Interviewer: Which surface of the target does the binder cover? The target is a DUF1311 domain-containing protein from Bradyrhizobium australiense, and the binder is a nanobody.

Target sequence: MNRLYGKIVAKLKQTEDPDHDIEERKELLKRLVTSERAWIAYREAECSHASAAMLGGSGQGTMLAQCRLSMRADRVNNLFRFYKIRFPDIAKE

Starting nanobody: QVQLAETGGGLVQPGGARTLSCAASESVSSMNGMGWYRQAPGKPRELVAEIYSDGSTDYGDSLKGRFTISRDNAANTVNLQMNNLAPEDTALYYCNARRVRDDDVYSYWGQGTQVTVSS

Predicted starting complex, target first:
Amino acid sequence: MNRLYGKIVAKLKQTEDPDHDIEERKELLKRLVTSERAWIAYREAECSHASAAMLGGSGQGTMLAQCRLSMRADRVNNLFRFYKIRFPDIAKE
Amino acid sequence: QVQLAETGGGLVQPGGARTLSCAASESVSSMNGMGWYRQAPGKPRELVAEIYSDGSTDYGDSLKGRFTISRDNAANTVNLQMNNLAPEDTALYYCNARRVRDDDVYSYWGQGTQVTVSS
Repeated sequence: MNRLYGKIVAKLKQTEDPDHDIEERKELLKRLVTSERAWIAYREAECSHASAAMLGGSGQGTMLAQCRLSMRADRVNNLFRFYKIRFPDIAKE
Repeated sequence: QVQLAETGGGLVQPGGARTLSCAASESVSSMNGMGWYRQAPGKPRELVAEIYSDGSTDYGDSLKGRFTISRDNAANTVNLQMNNLAPEDTALYYCNARRVRDDDVYSYWGQGTQVTVSS
């Protein structure tokens, strides 16, 4: 589970008022979940491909883990860029 | 803990220019993003400019074209060039740095430097 992703999901699920803002958040949440599922599938395929292309031996499992961590860090940064204005307090201090 | 130090603030006449500089205790190239925010009295802190590790930038909506952010890896600073300053640009300007760690984002702030545009 991505910690920042989880925080964004939690904030999008919050209901203060049943009006306009709730419907916008529901649609955004739906698209975020769809995007995250697609991104996970892409990460697994790309890291599987990259580890196979770069390794000829026993280090493939370690390279797969390193690829997953690197791609997750990039995803976290991109999600932050998308939501930093909407949720100004989303970063840890 | 990342330490940030802002310089370049002060009093400036309307239409003037000023460059703010932010020095970091760690390499500026190691941050996922660095930038500038400002806060005028009684208002919330707002984004001025941010530069990311890939060199891409974000600017506050009303500030594009007048302000330019850049990173100087040799000097280990992030700089904000401000042109055509107006009284509404009067604020405390903060340097901010961001690091992605543990699937979360950590944010570090400087003490701020005051820019005052006299009317």

Designer: It covers a largely basic patch: helical residues R3, L4, K7 and A73 through I85, plus the tail around K92. Numbering is sequential along each chain, with no antibody scheme. The binder's CDR2 faces R81 and K84, while its CDR3 runs past N77 and F80 and pairs its backbone with both ends of the target. All structures and binding outcomes here are computed, not measured.

Interviewer: What happens with Y to A at binder position 106, in CDR3?

Designer: It is predicted to impair binding severely. Y106 rests against the target's K92, and with alanine the binder cannot be placed reliably. The ring may support the stretch of CDR3 that pairs with the tail. The starting design remains the template, the best so far and the basis for the next step.

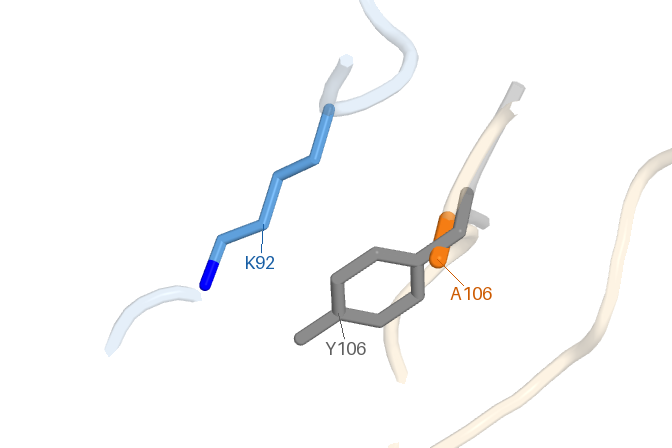
Y to A at position 106 beside target K92, with the old side chain gray, the new one orange and target residues blue. Each close-up shows one of several predicted models, with close polar atoms joined by dashes; some don't hold up in repeat predictions, and the text doesn't count them.

Interviewer: How about D to Q at 54, in CDR2, with D to L at 103, in CDR3?

Designer: That pair comes out behind in the prediction. D54 has no steady target contact, while D103 touches the target's N2 and R72 and bonds through its backbone to R3 and L4. The variant's pose is uncertain. Losing negative charge near a basic surface could matter, but neither replacement can be singled out.

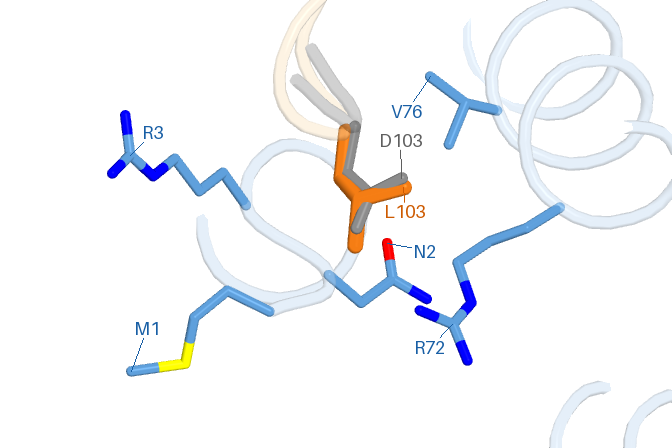
D to L at position 103, with target N2, R3 and R72.

Interviewer: And Y to D at 52, in CDR2?

Designer: It is predicted to improve binding. Y52 lies against the target's R81 and hydrogen-bonds to K84. Aspartate gives up that bond but stays against R81, forms a salt bridge with it and hydrogen-bonds to N77. Charge pairing probably suits this spot better than a ring, even though the binder's R98 now sits near the similarly charged R81. This becomes the template.

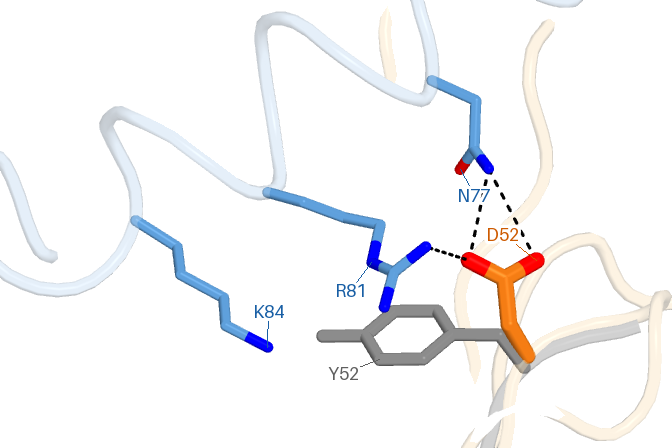
Y to D at position 52, with target N77, R81 and K84.

Interviewer: What about V to F at 100 and D to Y at 104, both in CDR3?

Designer: The result is expected to be a much weaker binder. V100 nestles against the target's A73, V76 and N77, and D104 lies along R3 and K92 with a salt bridge to K7. No dependable pose emerges with the two rings. Crowding at 100 and lost charge at 104 are both plausible causes.

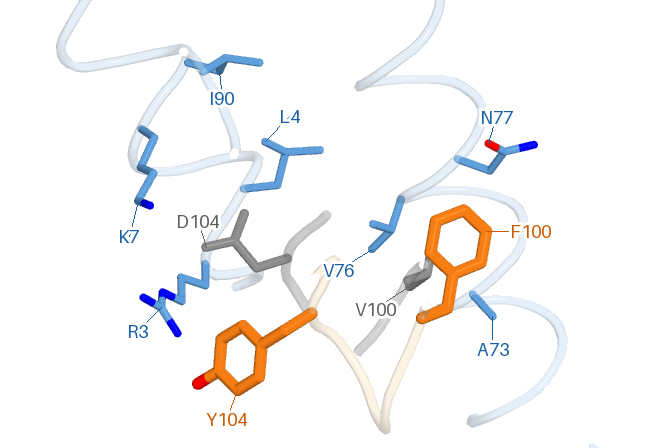
V to F at position 100 and D to Y at 104, with target K7, A73, V76 and N77.

Interviewer: Staying in CDR3, what of D to G at 102 with S to L at 107?

Designer: Together they are predicted to diminish binding. Position 102 only grazes the target either way. Leucine keeps serine's backbone bond to the target's K92 and adds packing on F80, A91 and E93. However, the binder's D104 trades its K7 salt bridge for one with K92, and framework residue W109 loses its hydrogen bond to E93. Those shifts may outweigh the added packing, so the template stays.

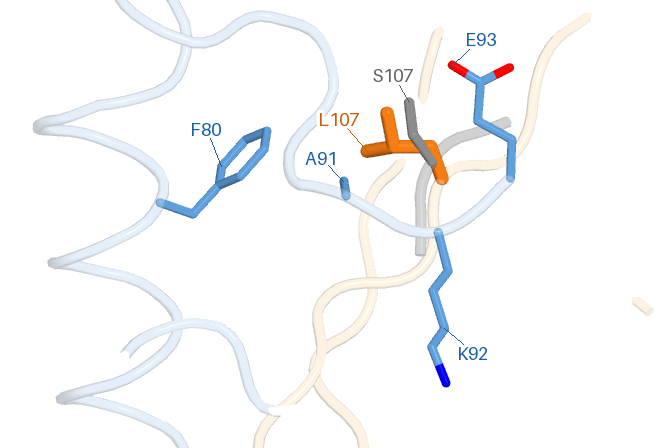
S to L at position 107, with target F80, A91, K92 and E93.

Interviewer: What does D to G at 103 do alone?

Designer: It leaves predicted binding essentially unchanged. In this template, D103 has a salt bridge to the target's R72 and a backbone bond to L4. Glycine loses the bridge but pairs its backbone with both R3 and L4, and the binder's L47 now meets I85. The acidic side chain seems dispensable, though the replacement is not kept at this step.

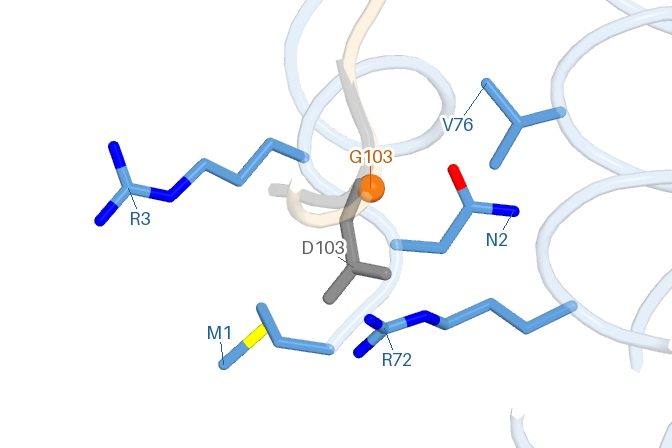
D to G at position 103, with target N2, R3 and R72.

Interviewer: Suppose D to G at 103 comes with R to Y at 98 and S to R at 107, all in CDR3?

Designer: That combination comes out ahead in the prediction. Tyrosine keeps R98's hydrogen bond to the target's N77 and its packing on F80, without putting a positive charge beside R81 and K84. R107 retains the backbone bond to K92 and adds contact with A91. The binder's V105 also reaches L4, although D52 and S56 lose hydrogen bonds to N77 and R81, respectively. Relief of repulsion is a reasonable explanation, but the credit is shared, and all three enter the template.

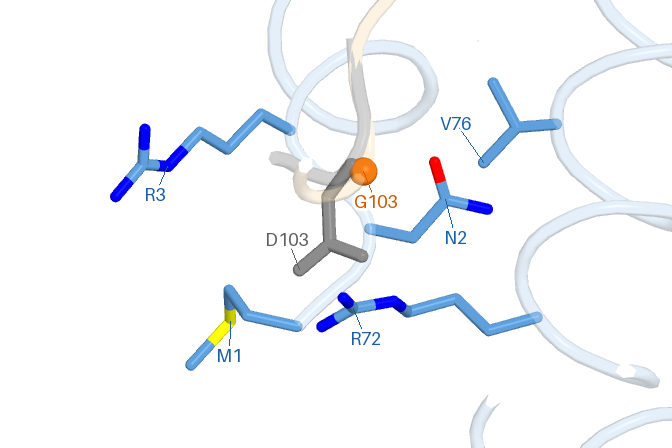
D to G at position 103, one of this step's replacements, with target N2, R3 and R72.

Interviewer: What follows from Y to T at 98, V to I at 100 and Y to D at 106?

Designer: They are predicted to impair binding sharply. The original residues cover the target's N77 and F80, the A73 and V76 patch, and K92, and the altered binder has no trustworthy placement. Losing the ring at 106 echoes the alanine result, but the other replacements may contribute.

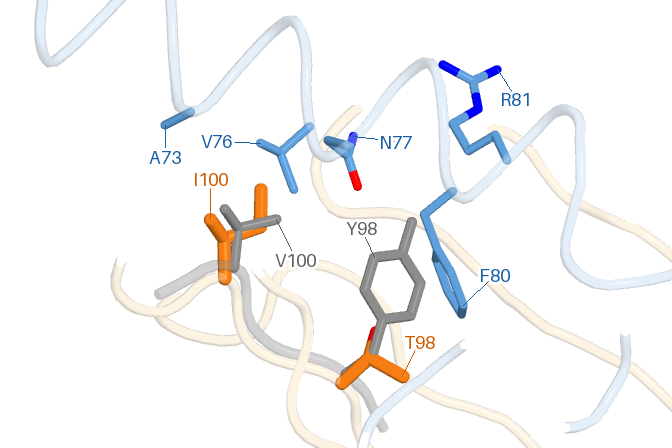
Y to T at position 98 and V to I at 100, with target A73, V76, N77 and F80.

Interviewer: And D to E at 52 with R to I at 107?

Designer: This variant falls far behind in the prediction. D52 pairs with the target's R81, and R107 lies on A91 while bonding to the K92 backbone. The new pose is too uncertain to read. A longer acid might fit poorly, or branched isoleucine might disturb the tail.

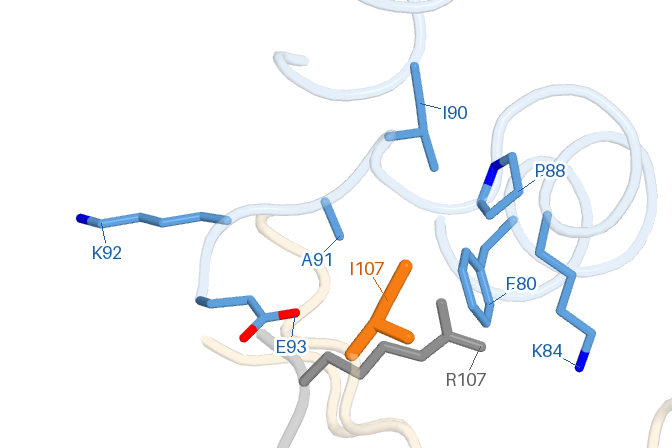
R to I at position 107, with target F80, A91 and K92.

Interviewer: How do G to D at 103, D to Y at 104 and R to K at 107 fare?

Designer: They are predicted to diminish binding greatly. D103 regains the salt bridge to the target's R72 but loses the backbone bond to R3. K107 keeps arginine's contacts and also touches F80. Y104 still lies along R3 and K92 but cannot form the salt bridge to K7. That loss is my main suspect, though it is not isolated.

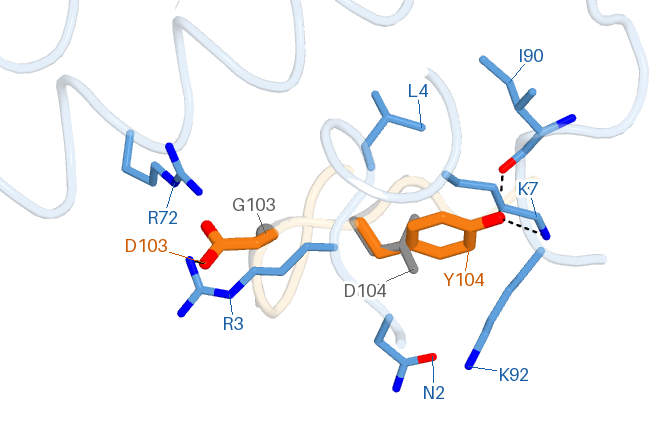
G to D at position 103 and D to Y at 104, with target R3, K7, R72 and K92.

Interviewer: What about N to L at 32, in CDR1, with D to Y at 104?

Designer: This is expected to be a far weaker binder. N32 only brushes the target's N77, whereas D104 pairs with K7, and the variant cannot be positioned with any certainty. Every design carrying Y104 drops steeply, which suggests this basic corner prefers an acid, although tyrosine never appears there as the sole change.

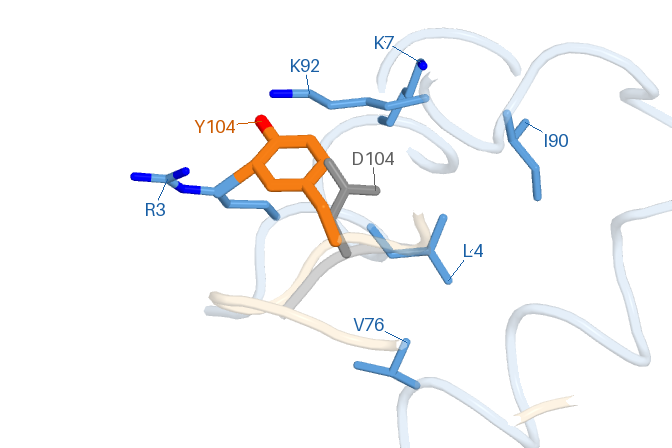
D to Y at position 104, with target R3, K7 and K92.

Interviewer: And D to E at 58, in CDR2, with Y to H at 98?

Designer: The pair is predicted to boost binding. In this template, D58 hardly reaches the target's K84, and the longer glutamate makes a salt bridge to it. Histidine preserves tyrosine's hydrogen bond to N77 and packing on F80, while the binder's D104 gains a salt bridge to K92. Better charge pairing may explain the gain, though either replacement could be responsible. Both join the template.

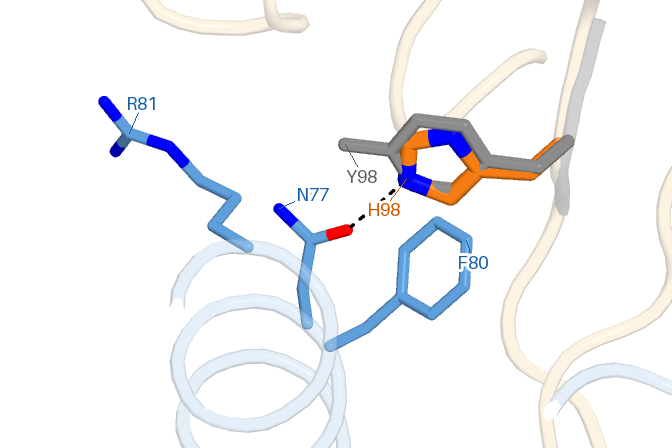
Y to H at position 98, with target N77, F80 and R81.

Interviewer: What happens with G to Y at 103 and R to Y at 107?

Designer: The design comes out behind in the prediction. Y103 leans on the target's R3 and R72 and keeps the backbone bond to L4, but loses the one to R3. Y107 matches arginine, which now touches F80 as well as A91 and K92. Bulk at 103 may disturb backbone pairing, but a cost at 107 cannot be excluded.

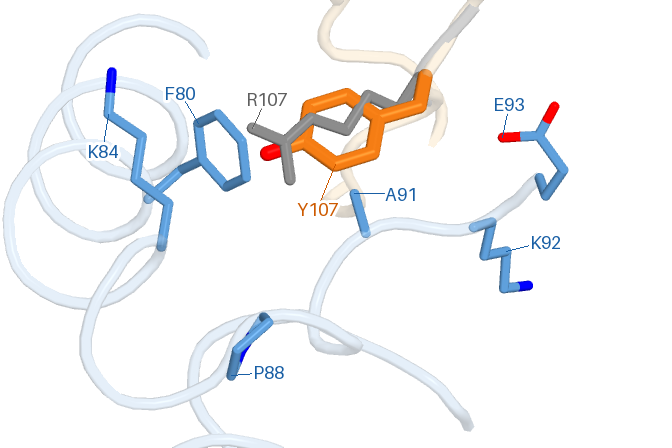
R to Y at position 107, with target F80, A91 and K92.

Interviewer: How about E to D at 50, in CDR2, with R to N at 107?

Designer: A weaker binder is expected. D50 keeps glutamate's salt bridge to the target's K84. N107 retains the A91 contact and K92 backbone bond but no longer reaches F80. Both side chains are shorter, so reduced reach may be the cost.

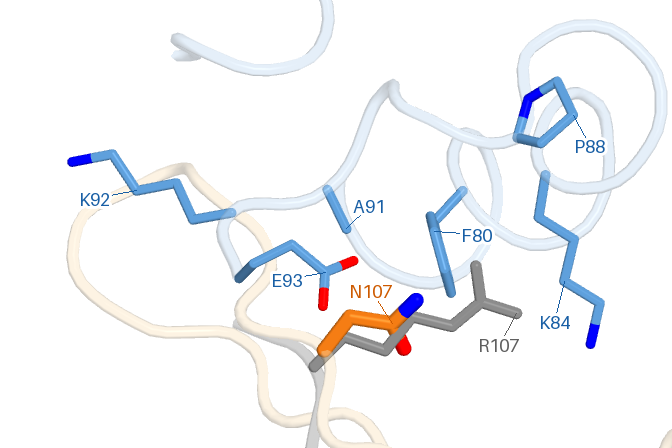
R to N at position 107, with target F80, A91 and K92.

Interviewer: And G to A at 103 by itself?

Designer: Predicted binding stays about level. Alanine keeps the backbone bonds to the target's R3 and L4 and touches N2, while the binder's D104 loses its salt bridge to K92. A methyl group appears to be tolerated, but the template keeps glycine.

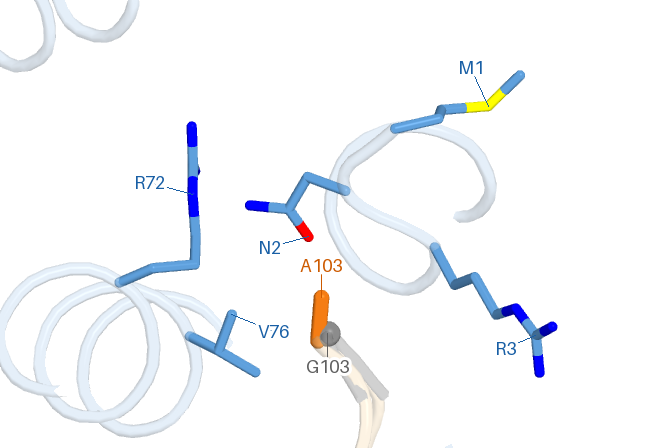
G to A at position 103, with target N2, R3 and R72.

Interviewer: What about E to L at 58 with V to I at 105, in CDR3?

Designer: They are predicted to impair binding. Leucine cannot form a salt bridge and only skims the target's K84. I105 keeps valine's packing on L4, F80 and A91 and its K92 backbone bond, and adds V76, but the binder's D104 loses its bridge to K92. The lost charge pairs probably outweigh the extra hydrophobic contact, and neither replacement is kept.

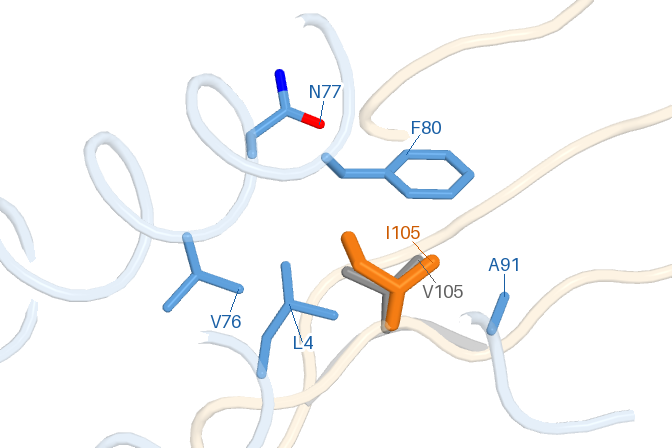
V to I at position 105, with target L4, V76, F80 and A91.

Interviewer: Which design is best overall?

Designer: It is the template carrying Y to D at 52, D to E at 58, R to H at 98, D to G at 103 and S to R at 107. It is expected to be a much stronger binder than the start, and its interface is modelled with confidence.

Final nanobody: QVQLAETGGGLVQPGGARTLSCAASESVSSMNGMGWYRQAPGKPRELVAEIDSDGSTEYGDSLKGRFTISRDNAANTVNLQMNNLAPEDTALYYCNAHRVRDGDVYRYWGQGTQVTVSS

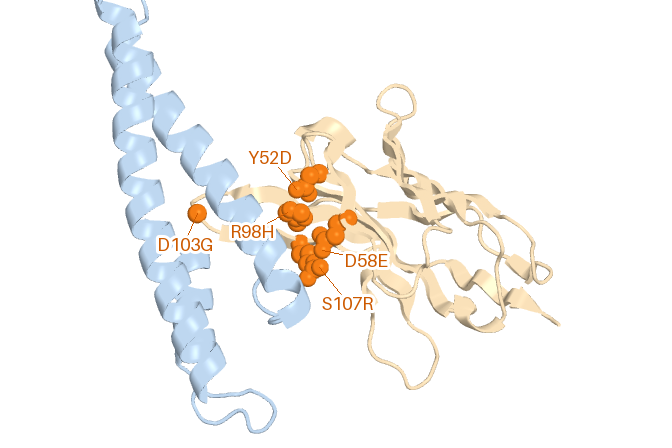
The final complex, with the target pale blue, the binder pale orange and side chains that differ from the start as orange spheres.

Interviewer: So what does this target want from a binder?

Designer: The predictions favor acids facing its basic residues: binder D52 at R81, E50 and E58 at K84, and D104 at K7 and K92. They favor a largely uncharged, hydrogen-bonding ring at 98 against N77 and F80, valines at 100 and 105 on the hydrophobic patches, and tyrosine at 106 against K92. Backbone bonds from 103, 105 and 107 hold the target's two ends, with glycine, alanine or aspartate tolerated at 103 and arginine preferred at 107.

They argue against stripping the ring from 106. With less certainty, because those replacements come in groups, they also disfavor removing the acids at 58 and 104, putting bulky residues at 100 or 103, and placing positive charge beside the target's R81 and K84.